# Side-chain chemistry at a nanobody interface with lipoate–protein ligase

A binder to this lipoate–protein ligase from Lactobacillaceae must satisfy two kinds of chemistry at once. The site offers nonpolar side chains on a helix and neighbouring loops, which favor being covered, but also polar groups, which are costly to remove from water unless they find new hydrogen-bonding partners. The sequence under study may be a single domain of the enzyme.

Target sequence: MAQISYTLSNHQLKGIRLSGDLFSNLDRDSFESALIGTVFDQKTISEIITNQLDTAPIMGISADQLTSMLFSSELN

Starting nanobody (VHH): QVQLQESGGGLVQAGGSLRLSCAASGTFSSSGNHGWYRQAPGKQREWVAGIKSSGSVIYADFVKGRFTISRDNAKNTVFLQMNSLKPEDTAVYYCNRLDKRQGRITFPWGKGTQVTVSS

Modelled complex:
Amino acid sequence: MAQISYTLSNHQLKGIRLSGDLFSNLDRDSFESALIGTVFDQKTISEIITNQLDTAPIMGISADQLTSMLFSSELN
Amino acid sequence: QVQLQESGGGLVQAGGSLRLSCAASGTFSSSGNHGWYRQAPGKQREWVAGIKSSGSVIYADFVKGRFTISRDNAKNTVFLQMNSLKPEDTAVYYCNRLDKRQGRITFPWGKGTQVTVSS
Repeated sequence: MAQISYTLSNHQLKGIRLSGDLFSNLDRDSFESALIGTVFDQKTISEIITNQLDTAPIMGISADQLTSMLFSSELN
Repeated sequence: QVQLQESGGGLVQAGGSLRLSCAASGTFSSSGNHGWYRQAPGKQREWVAGIKSSGSVIYADFVKGRFTISRDNAKNTVFLQMNSLKPEDTAVYYCNRLDKRQGRITFPWGKGTQVTVSS
């Protein structure tokens, strides 16, 4: 099972962790480091995620899907 | 946690049809997004189709109208109707579900179902 867990504090992304069997060439440490401590703003987060996944996609979730899920109230 | 089970694969002649099913069970939100993926021998797993909880559907370009994704929310099941099958569609087909709960995004995979298209 693949999973992305995250925590927010003071409008910042305080933690994010990629775990499980990811089908990807993505360097997890680089992805997490690029996001930790950033302002939790959709424009800012979208640019980072898009850049990170552009050359190293994650099977099962696109950059747009991940960004949408981080900010969407439509999913529980 | 979510468990996914694919079914409906098999051997079919080129030009034929198959209907794949992906049954979801376990603990999950009522509003998850589903996807179908496939992996042929020696190739990387590739996306085929997706369906959002809203019912919106998206297909990979190679599908070219041959496949249709649908869902039955009452049965927690997603389907892939595959028509006009070609030998290059031979692969193990996997489904997944993108789900979100309180700061956690999960996307479990099923075990896959084999589709073999003979010429």

Residues are numbered sequentially along each chain, not by an antibody scheme. All structures and binding changes here come from computational modelling, and none has been measured. Each candidate is made from, and compared with, the working design, meaning the best obtained up to that point. Substitutions are always in the binder.

## 1. R104T

R104 lies in the binder's third complementarity-determining loop, CDR3. Its contacts are unknown because the starting design cannot be placed reliably on the target. R104T likely makes the nanobody a tighter binder, and the candidate becomes the working design.

T104 rests against target Q3 and hydrogen-bonds to target S5. Threonine is short, favors extended backbones and carries a hydroxyl, so it plausibly suits this polar face of the target strand better than a long, flexible arginine.

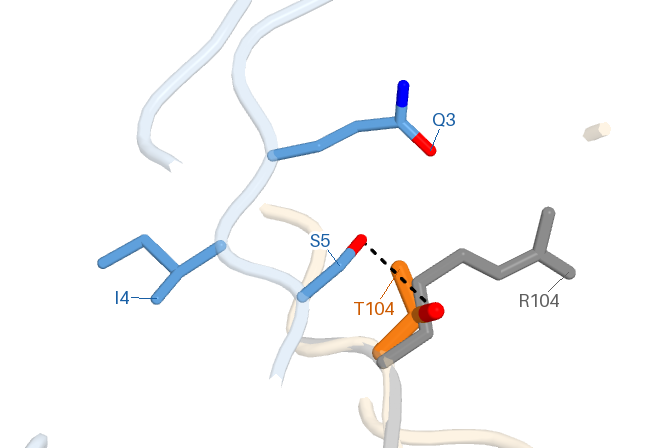
R104T beside target Q3, I4 and S5, with the old side chain in gray, the new one in orange and target residues in blue. Each close-up shows one of several predicted models, with close polar atoms joined by dashes; the text follows the consensus of the predictions, so the two can differ.

## 2. P108M

P108, further along CDR3, lies against target M1. The P108M variant has higher predicted affinity and is carried forward.

Methionine keeps the same partner. Elsewhere, the backbones of binder Q102 and G103 gain hydrogen bonds to target E74, while binder F107 loses contact with target I58. Removing proline's backbone constraint may let the loop settle more favorably.

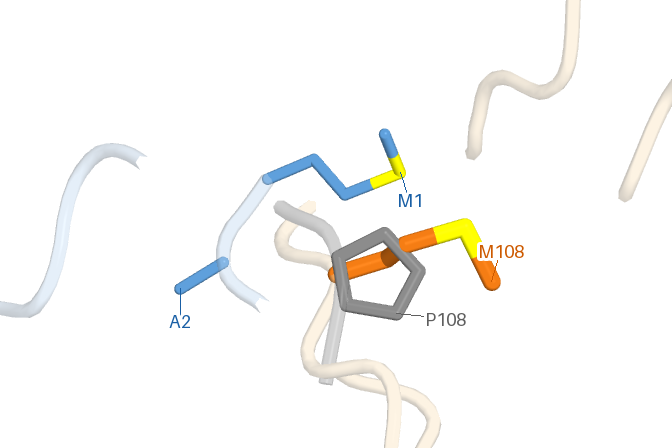
P108M with target M1 and A2.

## 3. K100L

In CDR3, K100 lies along target Y6 and M69 and hydrogen-bonds both to Y6 and to the backbone of target M69, L70 and S72. With K100L, predicted binding falls sharply, so lysine stays.

The model no longer finds a dependable binding arrangement. The lysine amine appears to cap the end of the target helix, where backbone carbonyls need hydrogen-bond donors. Leucine can supply nonpolar surface but cannot serve those carbonyls.

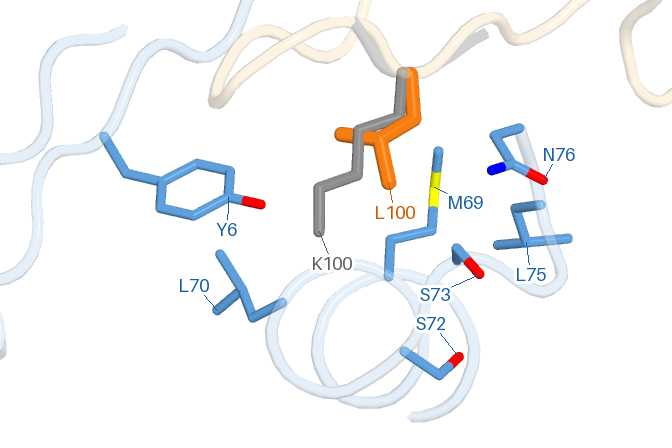
K100L with target Y6, M69, L70, S72 and nearby residues.

## 4. D99N, K100R and T104W

All three positions are in CDR3. D99 grazes target M69, K100 bridges target Y6 and the helix end, and T104 contacts target Q3 and S5. For predicted binding, the combination is detrimental, and it is set aside.

The binder adopts a different pose, in which neither N99 nor R100 holds a persistent contact and W104 lies against target S5, Y6, T7 and G15. Loss of the lysine network is a plausible cause, although the three effects cannot be separated.

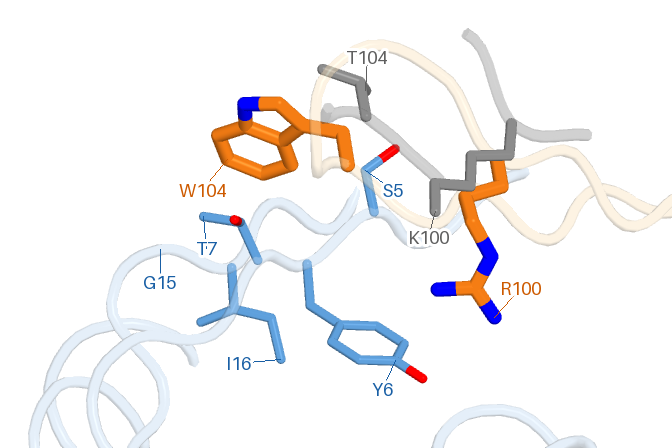
T104W and K100R, with the old binder laid onto the new pose, near target S5, Y6, T7, G15 and I16.

## 5. G103Y

G103 in CDR3 uses its backbone to hydrogen-bond with the backbone of target Y6 and with target E74. The modelled effect of G103Y is a tighter hold on the target, and the substitution is retained.

Y103 preserves the backbone pairing and adds side-chain contact with target Y6 and L8. The bonds from binder positions 102 and 103 to E74 disappear. Covering nonpolar surface with a ring probably outweighs their loss.

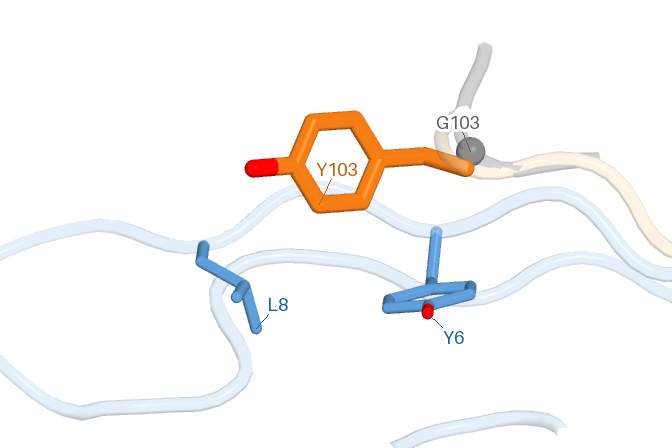
G103Y with target Y6 and L8.

## 6. K52N

K52, in CDR2, has no lasting contact with the target. The K52N variant is predicted to associate less readily than the working design and is not kept.

N52 also lacks a partner, and binder Y37 gains a hydrogen bond to the backbone of target G60. These contacts do not explain the decline.

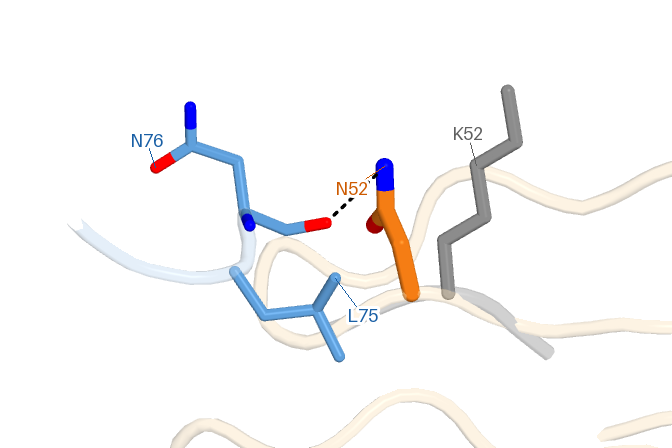
K52N with target L75 and N76.

## 7. D99E

The CDR3 residue D99 makes only marginal contact with target M69. D99E likely leaves binding neither tighter nor looser, and the working design is unchanged.

Glutamate brushes M69 just as lightly. With the charge conserved and the position peripheral, one extra methylene presumably matters little.

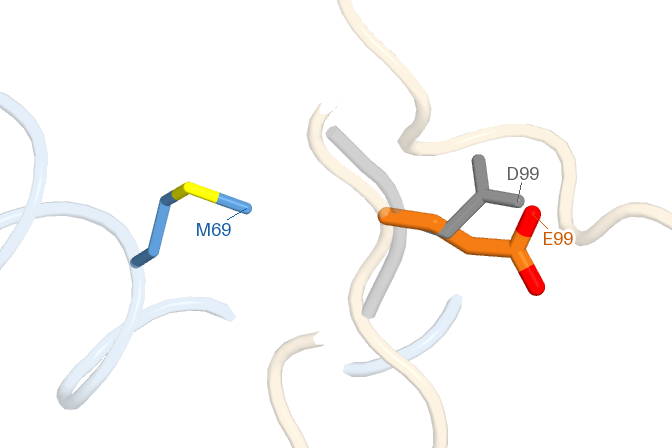
D99E with target M69.

## 8. G32Y

G32 sits in CDR1 and does not consistently touch the target. Predicted affinity is lower for the G32Y variant, so glycine remains.

The tyrosine finds no stable partner, although binder Y37 gains a hydrogen bond to the target G60 backbone. The ring may disturb CDR1 without earning a compensating contact.

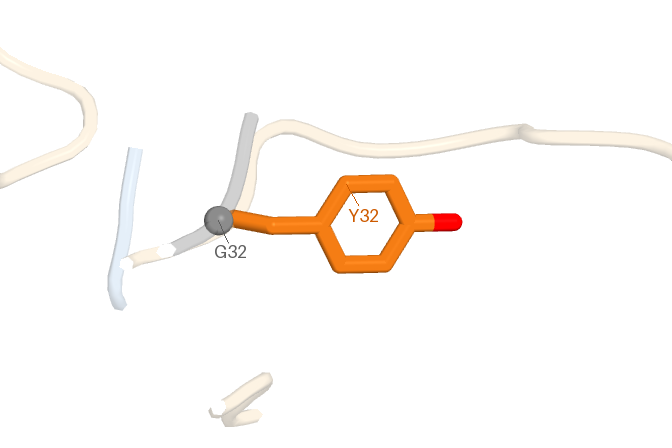
G32Y, with no target residue close enough to be drawn.

## 9. K100R, Y103T and I105V

Within CDR3, K100 engages target Y6 and the helix end, and Y103 pairs with the target strand while covering Y6 and L8. I105 pairs with the backbone of target I4 and rests on target M69 and L70. When all three are replaced, computed binding drops steeply, and the candidate is discarded.

No reliable complex emerges. Threonine and valine offer less nonpolar surface, and arginine's broad guanidinium may not fit where the lysine amine does. Both candidates containing K100R fare poorly, but neither tests it alone.

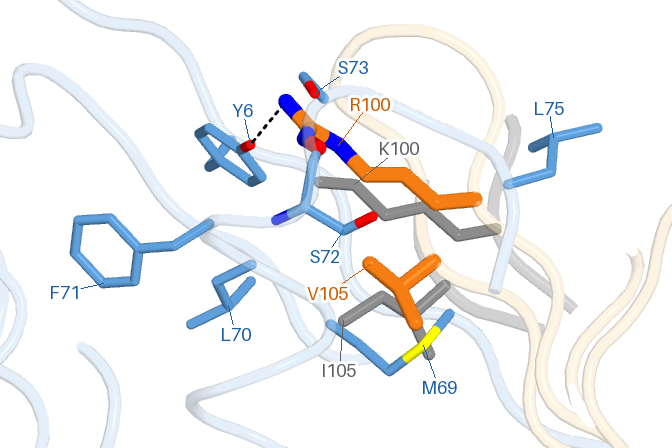
K100R and I105V with target Y6, M69, L70, S72 and neighbouring residues.

## 10. K52S, L98V and Y103E

K52 in CDR2 has no regular partner. In CDR3, L98 contacts target I61 and M69, and Y103 covers target Y6 and L8. Together the substitutions are predicted to be detrimental, and none is adopted.

S52 remains unengaged and V98 keeps both partners. E103 retains its backbone bond and contact with Y6 but loses L8. Binder K100 also stops lying against Y6, and binder W109 leaves target M59. Reduced nonpolar coverage could account for the result, though no single substitution can be blamed.

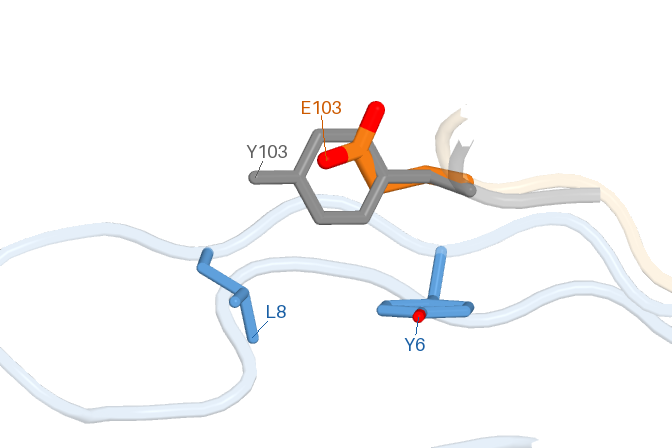
Y103E with target Y6 and L8.

## 11. F107I

F107 in CDR3 pairs with the backbone of target A2 and touches target A2, I4, L22 and I61. F107I tightens the predicted hold on the target and enters the working design.

I107 keeps the backbone bond, but its side chain contacts only I61, so added contact cannot explain the gain. A β-branched residue may better support the extended conformation needed for strand pairing, or may fit with less strain.

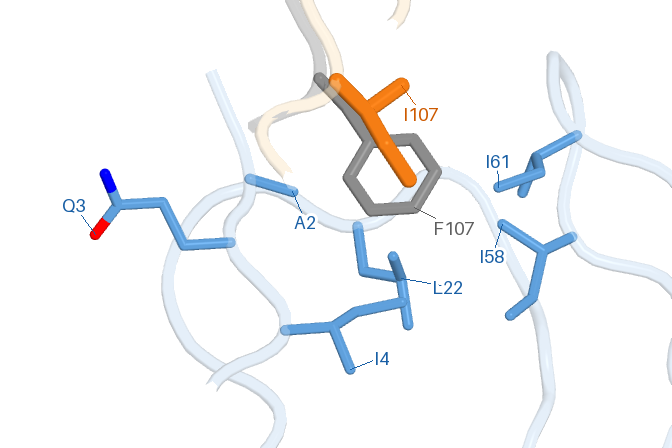
F107I with target A2, Q3, I4, L22, I58 and I61.

## 12. G32Y

G32 in CDR1, still without a consistent partner, is now replaced in the design carrying I107. This variant is expected to associate less readily, and it is not taken forward.

Y32 again fails to engage the target, while binder I107 gains contact with target A2. The contacts offer no clear reason for the loss, but the result agrees with candidate 8.

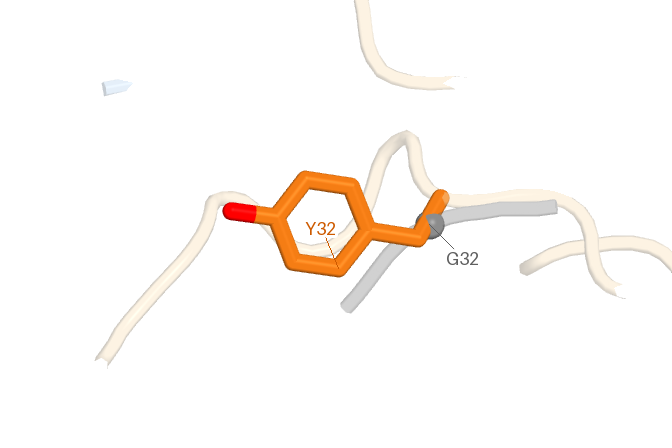
G32Y in the I107 background, with no target residue near enough to show.

## 13. G32Y, N33Y and S54G

G32 in CDR1 and S54 in CDR2 have no persistent contacts, and N33 in CDR1 only skims target M69. These substitutions together likely make a tighter binder, and all three are carried forward.

Y32 now lies against target M69, Y33 lightly touches target Q65, and G54 remains unengaged. Since G32Y alone is unfavorable, the gain depends on one or both accompanying changes. They may reposition CDR1 so that the ring reaches the helix, but their individual contributions are unresolved.

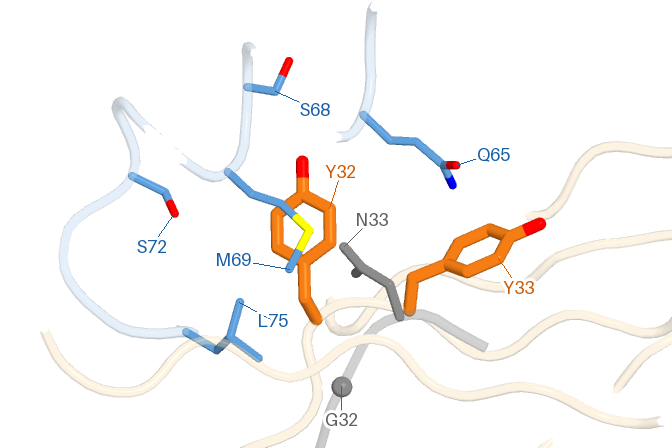
G32Y and N33Y with target Q65, S68, M69, S72 and L75.

## 14. K52N

K52 in CDR2 still makes no sustained contact in the new working design. The K52N variant has lower predicted affinity, so lysine is kept.

N52 makes no contact either, and binder K100 gains a hydrogen bond to the target L70 backbone. As in candidate 6, the contacts leave the decline unexplained. An effect on loop shape or overall charge is possible.

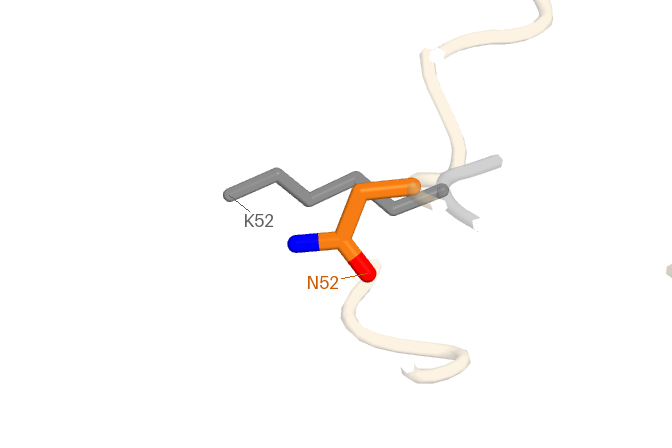
K52N, with no target residue close enough to appear.

## 15. I58N

Binder I58, in CDR2, has no stable contact with the target. With I58N, predicted binding stays about level, and the working design stands.

Asparagine is equally uninvolved, which suggests that polarity at this position matters little to the interface.

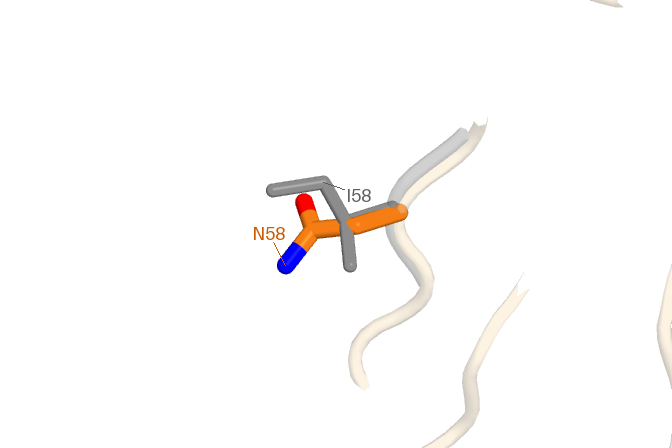
Binder substitution I58N, with no target residue within drawing range.

## 16. Y103H

Y103 in CDR3 pairs with the backbone of target Y6 and covers target Y6 and L8. For predicted binding, Y103H is roughly neutral, and tyrosine is retained.

Histidine preserves the backbone bond and both side-chain contacts. A flat ring that reaches both residues therefore seems sufficient, without the tyrosine hydroxyl.

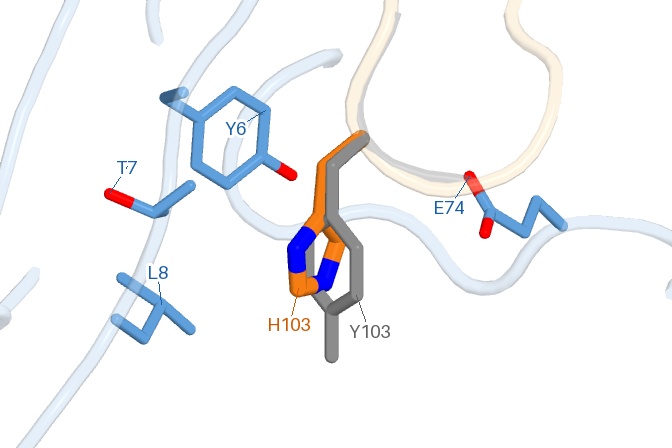
Y103H with target Y6, T7, L8 and E74.

## What the target favors in a binder

The best design overall is candidate 13, which carries G32Y, N33Y, S54G, G103Y, R104T, F107I and P108M. Its interface is modelled with confidence, and its predicted binding is far better than that of the start.

Final sequence: QVQLQESGGGLVQAGGSLRLSCAASGTFSSSYYHGWYRQAPGKQREWVAGIKSGGSVIYADFVKGRFTISRDNAKNTVFLQMNSLKPEDTAVYYCNRLDKRQYTITIMWGKGTQVTVSS

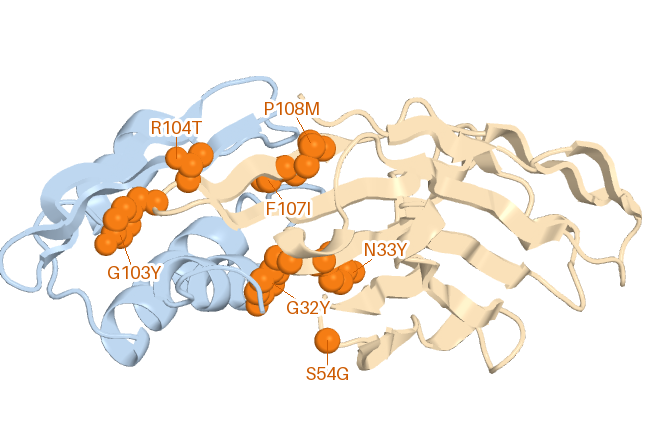
The final complex, with the target in pale blue, the binder in pale orange and side chains that differ from the start as orange spheres.

The predictions favor a CDR3 that extends the target's sheet, with binder positions 103, 105 and 107 pairing with the backbones of target Y6, I4 and A2. Their side chains cover nonpolar surface: a tyrosine or histidine ring at 103 meets target Y6 and L8, isoleucine at 105 meets M69 and L70, and isoleucine at 107 meets I61. Between them, binder T104 and T106 offer small polar side chains to target S5 and Q3, and methionine is preferred to proline at 108, beside target M1.

Binder K100 appears central, combining a nonpolar stem with an amine that serves the end of the target helix. Around it, binder L98 and Y32 help cover target M69. Framework residues Y37, R45 and W109 enclose target M59, and binder N96 hydrogen-bonds to the target G60 backbone.

The predictions argue against replacing binder K100, against asparagine at 52, and against introducing Y32 on its own. They also disfavor the combinations that put tryptophan at 104 or remove the ring at 103, although those changes are never isolated. Glutamate at 99 and asparagine at 58 are tolerated without predicted benefit.